# Designing a nanobody against a PilZ domain-containing protein

The starting design is a nanobody modelled against the strands, loops and a helix of a PilZ domain-containing protein from Paenibacillus.

Target sequence: MSVNNKRSFFRVEFQHPLCAELKIIDYEVIDPESKIVKAALVNLSAGGARFYTASPLPEEDHLLVELKFTAMGKEYKPVGTIARSILPEEGHYEYSAQFSLDETDTAALTGMLNQMSVKLRKTPVLTGCSFCTDEDLIGFKPL

Starting nanobody: QVQLVESGGGLVQPGRSLRLSCAASGYTIRNANVAWYRQAPGKQRELVASIIFRQYTVYADSVKGRFTISRDNGKNTVYLQMNSLKPEDTAVYYCNVGNNKYWGQGTQVTVSS

The predicted pose of the binder on its target:
Amino acid sequence: MSVNNKRSFFRVEFQHPLCAELKIIDYEVIDPESKIVKAALVNLSAGGARFYTASPLPEEDHLLVELKFTAMGKEYKPVGTIARSILPEEGHYEYSAQFSLDETDTAALTGMLNQMSVKLRKTPVLTGCSFCTDEDLIGFKPL
Amino acid sequence: QVQLVESGGGLVQPGRSLRLSCAASGYTIRNANVAWYRQAPGKQRELVASIIFRQYTVYADSVKGRFTISRDNGKNTVYLQMNSLKPEDTAVYYCNVGNNKYWGQGTQVTVSS
């Protein structure tokens, strides 16, 4: 994380996680079903996201992923690389992804996040966004 | 080596409150998923409340607005504040940490006139 970089992108911290579909783009993955996992986004910017998964991602340098989510009625699919992984003892996993967006996509995502942040001041969830349901969140806790 | 000790259960009248505690030893709860489950006689164990991803709470529909899960990382303890108790809340309550890895022995809560 570039915590001291004032040129970092505008970042939204979610009070309620935004659910995304994480697709592993690197086809060296042996099991195709392991290429797609659910991710709970806890923050998001045009430069990246921090999120949790219930299952570990492959431990590969520069793992390429796509994060698909819906926000304010539109689907977003930024592509990036896993920049950090944390394997906590509780059996769920925290990651950061660093997005590689061109200027058009950067502006679009930043503009959406600015609009979203204004609306999120009034409510922790919004219609037209893929915020995790309670059922989604329970699914991150194995039986 | 890991122990979870629940306390705070008892017999109470409907509408009253109880606070359950779960003291953990041999396992640090700071970054763990933590939960309370309950089981009534003859029924399957059900999730009551959980804290996941360090900070996000999830509640069963039957307890939303009445129960609050919390933890104190300094005391390595999980709590369940149970308000407006109903007879249907009668059950043994179990503390759980580590995604169902470690369980306490349970504490009885009985809500009866």
């Amino acid at each position: 994380m570039s915590v001291n970089n004032k040129r970092s992108f505008f970042r939204v911290e979610f009070q309620h996680p935004l659910c995304a579909e994480l697709k592993i783009i690197d086809y060296e993955v042996i099991d195709p079903e392991s290429k797609i996992v659910k991710a709970a986004l806890v923050n998001l910017s045009a430069g990246g996201a921090r999120f949790y998964t219930a299952s570990p991602l492959p431990e590969e340098d520069h793992l390429l992923v796509e994060l698909k989510f819906t926000a304010m009625g539109k689907e977003y699919k930024p592509v990036g690389t896993i920049a950090r992984s944390i394997l906590p003892e509780e059996g769920h996993y925290e990651y950061s992804a660093q997005f590689s967006l061109d200027e058009t996509d950067t502006a679009a995502l930043t503009g959406m996040l600015n609009q979203m942040s204004v609306k999120l001041r009034k409510t922790p969830v919004l219609t037209g966004c893929s915020f995790c349901t309670d059922e989604d969140l329970i699914g991150f806790k194995p039986l | 080596q890991v122990q979870l000790v629940e306390s705070g259960g008892g017999l109470v009248q409907p509408g009253r409150s109880l606070r359950l505690s779960c003291a953990a030893s041999g396992y640090t709860i700071r970054n763990a998923n933590v939960a309370w489950y309950r089981q009534a006689p003859g029924k399957q164990r059900e999730l009551v409340a959980s804290i996941i991803f360090r900070q996000y709470t999830v509640y069963a529909d039957s307890v939303k607005g009445r129960f609050t899960i919390s933890r104190d990382n300094g005391k390595n303890t999980v709590y369940l504040q149970m308000n407006s108790l109903k007879p249907e809340d009668t059950a043994v309550y179990y503390c759980n940490v580590g995604n169902n890895k470690y369980w306490g022995q349970g504490t009885q809560v009985t809500v009866s006139s």

Numbering is sequential along each chain, and residues belong to the nanobody unless marked as the target's. CDR2 supplies much of the interface: Phe53 lies against a largely aromatic patch, Tyr56 against the loop around target Pro17, and Ile52 and Val58 against the helix bearing target Leu137. CDR1 reaches target His92, while CDR3 meets the target's C-terminal tail.

All structures and binding outcomes here are computed, and no experiment supports them. Each design is built on, and compared with, the best so far, called the reference.

## 1. p.Val34Leu and p.Arg54Pro

Problem: Val34 has no lasting target contact, while Arg54 hydrogen-bonds to target Tyr52 and forms a salt bridge with target Glu94. What do leucine and proline do here?

Solution: The design ranks lower and has no reliable pose. Proline may distort CDR2, but either mutation could be responsible.

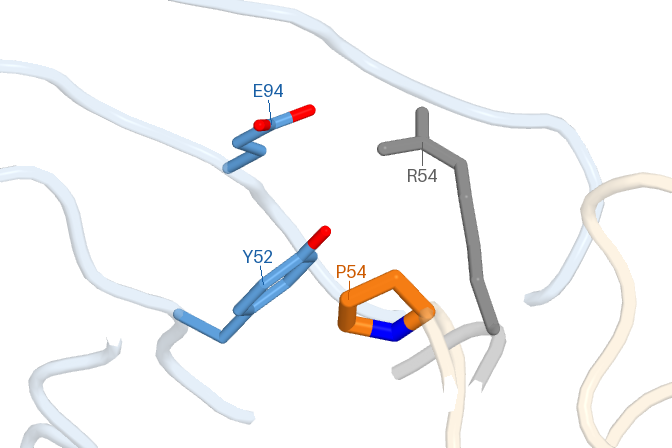
The p.Arg54Pro variant laid onto the earlier pose, with the old side chain gray, the new one orange, and target Tyr52 and Glu94 blue. In every panel, a dashed line is a polar contact in that particular model; the description keeps to bonds found in a majority of the models.

## 2. p.Asn33Tyr

Problem: In CDR1, Asn33 hydrogen-bonds to target His92. How does an aromatic ring compare?

Solution: Predicted affinity increases, making this the reference. Tyr33 rests against target His92, and its backbone bonds to that of target Glu90. Ile52 now also meets that histidine, and Lys101 pairs with that glutamate, so fuller engagement of this loop probably explains the gain.

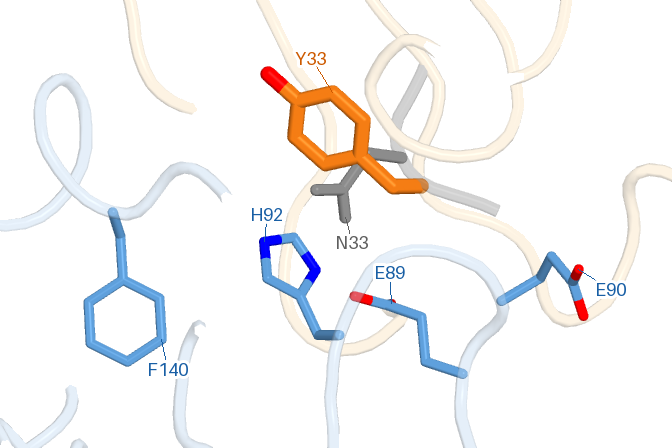
p.Asn33Tyr beside target Glu90 and His92.

## 3. p.Tyr33Asp and p.Ser50Asp

Problem: Tyr33 touches target Glu90 and His92, while Ser50 in CDR2 has no steady partner. What if both become aspartate?

Solution: The design ranks higher, and both mutations carry forward. Asp50 forms a salt bridge with target Lys141, to which Asn99 now hydrogen-bonds. Asp33 bonds to target His92, despite the nearby negative charge of target Glu89. The new charge pair plausibly helps, though its share is not isolated.

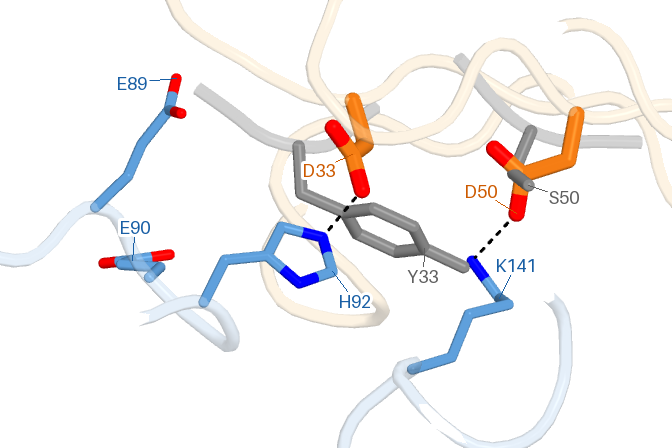
p.Tyr33Asp and p.Ser50Asp with target Glu89, His92 and Lys141.

## 4. p.Arg54Lys

Problem: Arg54 still engages target Tyr52 and Glu94. Does it matter which positive side chain sits here?

Solution: Predicted affinity is about unchanged, and the reference stays. Lys54 holds neither partner, suggesting that those contacts contribute little.

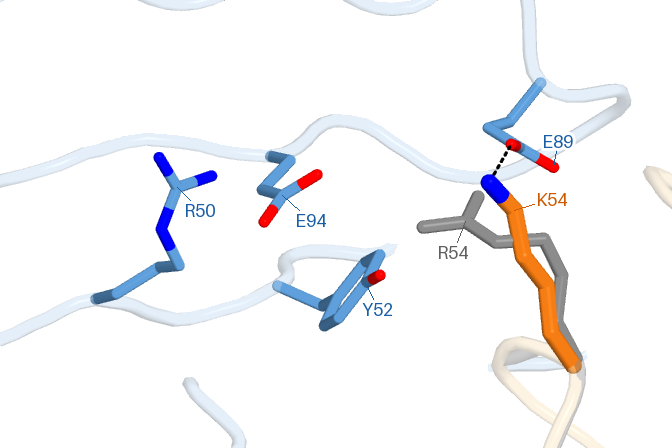
p.Arg54Lys near target Arg50, Tyr52 and Glu94.

## 5. p.Asp33Asn

Problem: Asp33 bonds to target His92 but lies near negative target Glu89. What follows from removing its charge?

Solution: The design ranks lower. Asn33 only grazes the target, and Asn99 loses its bonds to target His92 and Lys141. Aspartate seems to organize a polar network worth more than any repulsion costs.

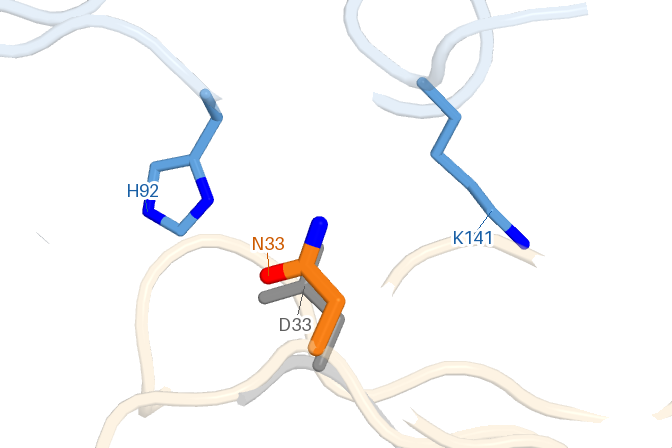
p.Asp33Asn with target His92 and Lys141.

## 6. p.Ile52Thr

Problem: Ile52 nestles against target His92 and Leu137. How does the smaller, polar threonine fare?

Solution: Predicted affinity decreases sharply. No dependable pose emerges, which suggests that this position needs hydrophobic bulk.

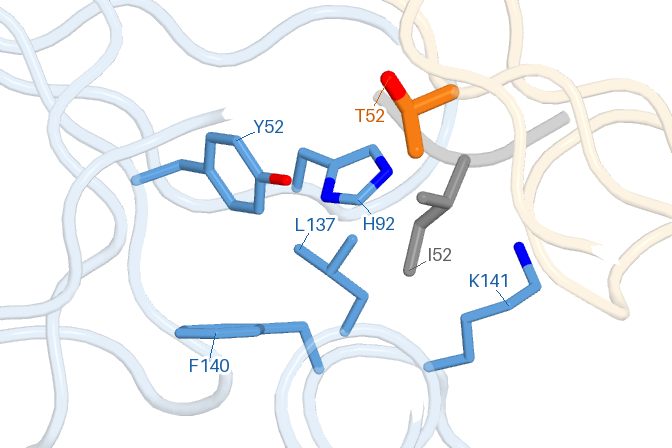
p.Ile52Thr among target His92, Leu137 and Phe140.

## 7. p.Tyr56Trp and p.Asn99Glu

Problem: Tyr56 bonds to the backbone of target Phe14 and lies against target Gln15, His16, Pro17 and Val42. Asn99 in CDR3 bonds to target His92 and Lys141 and touches target Pro142. What do a larger ring and an added charge bring?

Solution: This design ranks far lower. Trp56 keeps the packing but bonds to the backbone of target Gln15 instead. Glu99 retains the bond to target His92 and loses the one to target Lys141. Either change could contribute.

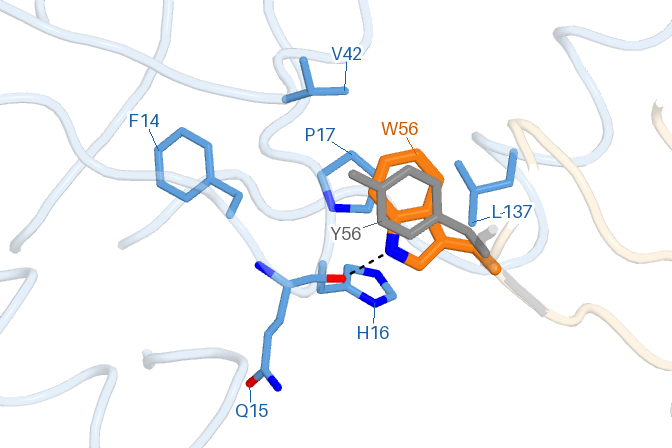
p.Tyr56Trp beside target Phe14, Gln15 and Pro17.

## 8. p.Tyr56Trp

Problem: Tyr56 lines the target loop from Phe14 to Pro17. What does tryptophan do alone?

Solution: Predicted affinity decreases. Trp56 again bonds to the backbone of target Gln15, and reaches target Leu137, but leaves target His16 and Val42. The larger ring apparently fits less well. The milder drop suggests that Glu99 adds its own cost in design 7.

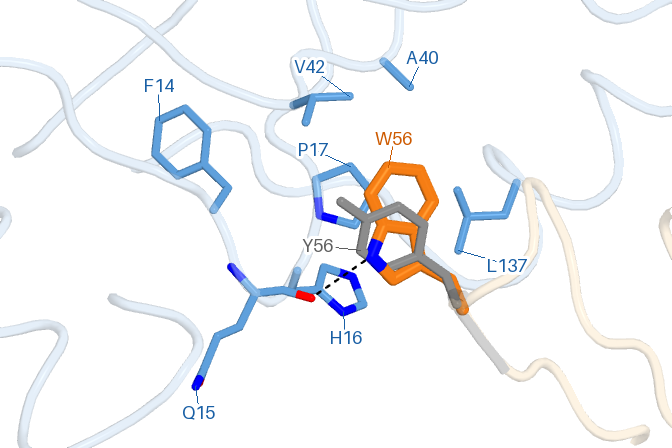
p.Tyr56Trp with target Gln15, Pro17 and Leu137.

## 9. p.Tyr56Asn

Problem: Tyr56 offers that loop both a ring and a hydrogen bond. What happens with a small amide?

Solution: The design ranks lower. Asn56 touches only target Pro17, and a new bond from Gln55 to the backbone of target Gln15 apparently cannot replace the ring's broad contact.

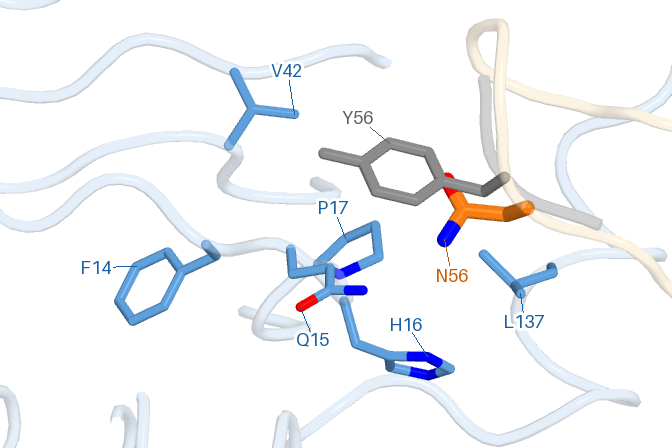
p.Tyr56Asn near target Gln15, Pro17 and Val42.

## 10. p.Phe53Leu and p.Tyr59Pro

Problem: Phe53 sits against target Ala40, Tyr52, His92 and Phe140, while Tyr59 brushes target Asp134. How do leucine and proline compare?

Solution: A large decrease in predicted affinity follows. Leu53 loses target Ala40, and Pro59 still only brushes target Asp134. Reduced packing and backbone strain are both possible causes.

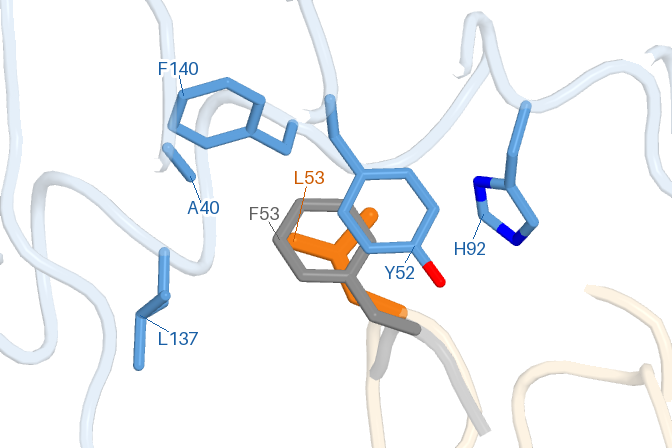
p.Phe53Leu among target Ala40, Tyr52 and Phe140.

## 11. p.Asp33Ser, p.Ile52Val and p.Phe53Thr

Problem: Asp33, Ile52 and Phe53 all contact target His92. What if all three shrink?

Solution: The design ranks far lower and cannot be placed with confidence. The central packing probably erodes, though no single mutation can be blamed.

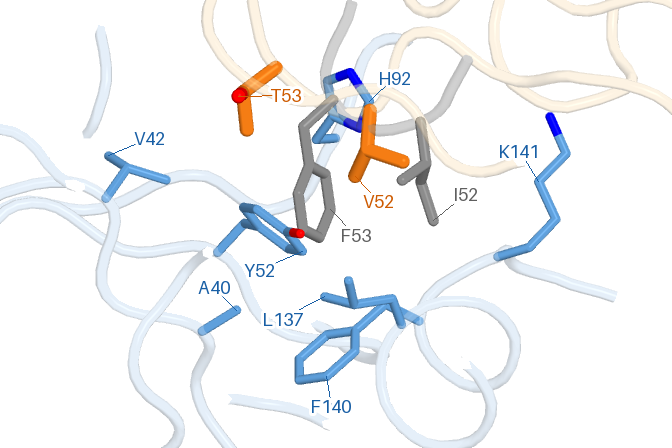
p.Phe53Thr and p.Ile52Val with target Tyr52, His92 and Leu137.

## 12. p.Phe53Leu

Problem: Phe53 spans target Ala40, Tyr52, His92 and Phe140. What does leucine do by itself?

Solution: Predicted affinity decreases. Leu53 keeps the aromatic partners but misses target Ala40, and Ile52 slips off target His92. A flat ring likely fills this site better. The steeper fall in design 10 points to an added penalty from Pro59.

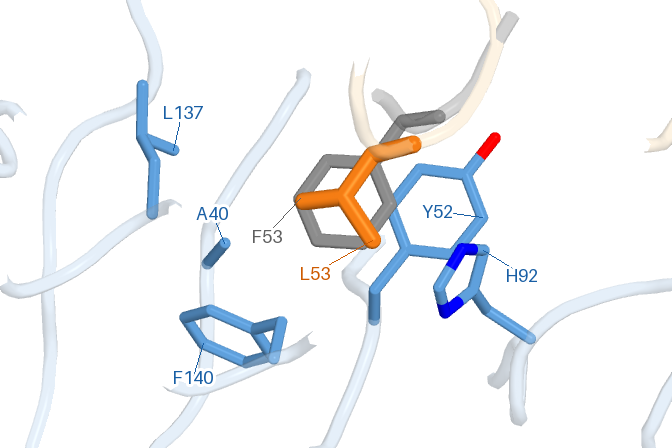
p.Phe53Leu beside target Ala40, His92 and Phe140.

## 13. p.Ile52Thr, p.Phe53Ser and p.Tyr56Phe

Problem: Ile52 and Phe53 meet at target His92, and Tyr56 bonds to target Phe14. What if the first two turn polar and the third loses its hydroxyl?

Solution: The result ranks far lower, with no trustworthy pose. Lost hydrophobic bulk would fit designs 6 and 12, while the hydroxyl's own value remains unknown.

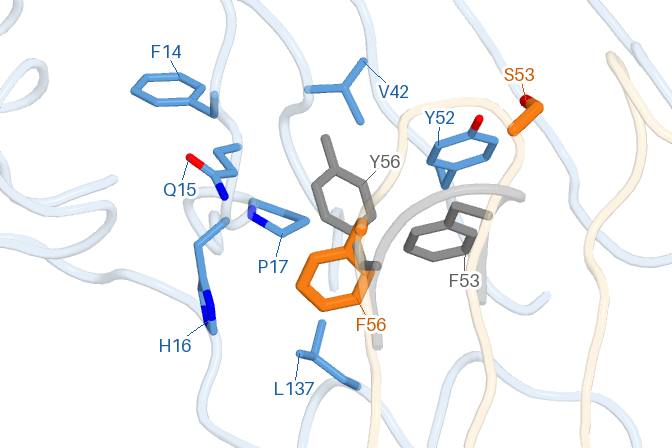
p.Tyr56Phe and p.Phe53Ser near target Phe14, Pro17 and Tyr52.

## 14. p.Phe53Tyr, p.Tyr56Trp and p.Gly98Asn

Problem: Phe53 occupies the aromatic patch, Tyr56 lines the loop at target Pro17, and Gly98 in CDR3 has no stable contact. What if all three grow?

Solution: Predicted affinity decreases greatly. Tyr53 loses target Ala40, Trp56 spreads onto target Ala40, Tyr52 and Leu137, and Asn98 skims target Glu90. The enlarged rings may compete for space, although only Trp56 has been tested alone.

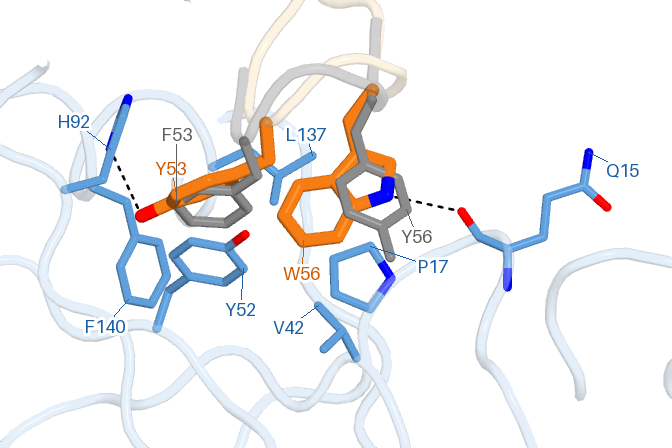
p.Tyr56Trp and p.Phe53Tyr with target Pro17, Tyr52 and Leu137.

## 15. p.Val58Phe

Problem: Val58 rests on the target helix at Asp134, Leu137 and Ile138. How does a larger hydrophobic residue fare?

Solution: It ranks far lower. Phe58 loses target Leu137, and Asp61 comes near the like charge of target Asp134. The ring is probably too bulky to sit snugly.

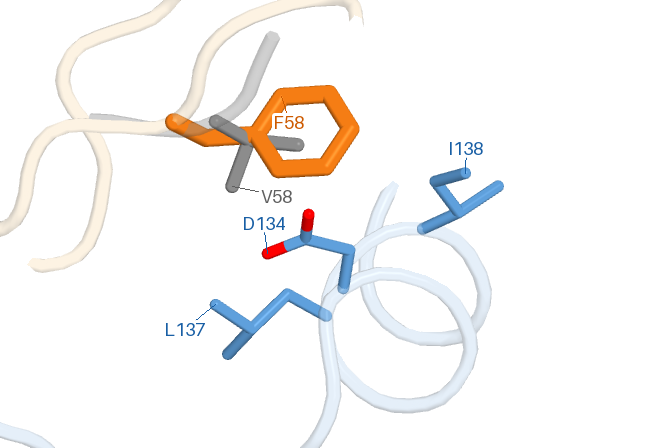
p.Val58Phe against target Asp134, Leu137 and Ile138.

## 16. p.Arg30Lys, p.Thr57Pro and p.Gly98Arg

Problem: Arg30, Thr57 and Gly98, one in each CDR, make no persistent target contact. What comes of changing them together?

Solution: Predicted affinity increases, and all three mutations enter the reference. Lys30 stays free, Pro57 grazes target Asp134, and Arg98 lightly touches target Glu89 and Glu90. Ile52 gains target Phe140, and the Tyr59 backbone bonds to target Asp134. Proline may steady CDR2 and arginine may complement the acidic loop, but neither effect is isolated.

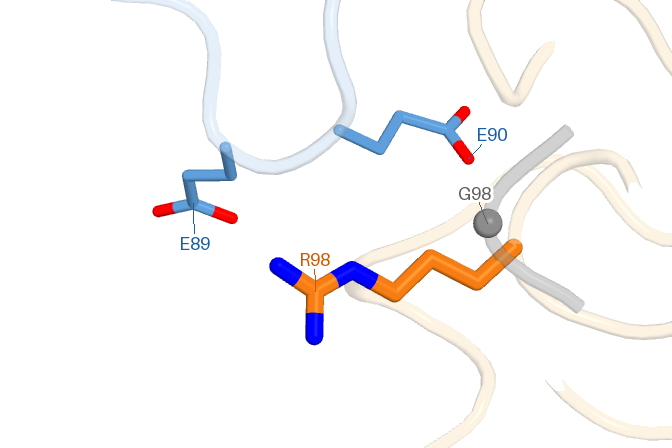
p.Gly98Arg near target Glu89 and Glu90.

## 17. p.Val58Lys

Problem: Val58 touches acidic target Asp134 as well as target Leu137 and Ile138. What does a positive charge do here?

Solution: The design ranks far lower. The nanobody adopts a different pose, with Lys58 against target Ile30 and salt-bridged to target Asp31. The helix's hydrophobic face likely disfavors a long, charged side chain.

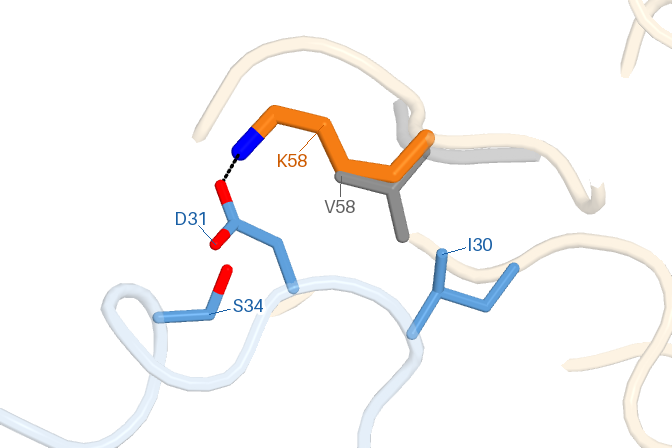
p.Val58Lys near target Ile30 and Asp31, with the old binder laid onto the new pose.

## What this target wants

Design 16 is the overall best, ranking far higher than the start with a confidently predicted interface. It carries p.Arg30Lys, p.Asn33Asp, p.Ser50Asp, p.Thr57Pro and p.Gly98Arg.

Final nanobody: QVQLVESGGGLVQPGRSLRLSCAASGYTIKNADVAWYRQAPGKQRELVADIIFRQYPVYADSVKGRFTISRDNGKNTVYLQMNSLKPEDTAVYYCNVRNNKYWGQGTQVTVSS

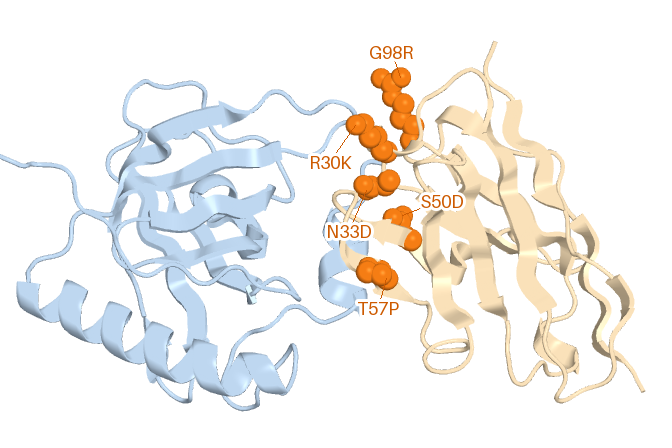
The final complex, with the target pale blue, the binder pale orange and side chains that differ from the start as orange spheres.

The predictions favor a closely fitted CDR2 core: hydrophobic Ile52 against target His92, Leu137 and Phe140, flat Phe53 in the aromatic patch, Tyr56 along the loop at target Pro17, and compact Val58 on the helix. Around it they favor polar partners, with Asp33 rather than asparagine at target His92, and Asp50 and neutral Asn99 at target Lys141. Position 54 accepts arginine or lysine.

They disfavor small polar residues in the core, leucine at 53, tryptophan at 56, bulk or positive charge at 58, and probably proline at 59 and glutamate at 99. Every predicted gain comes from keeping the four core side chains and adjusting the positions around them.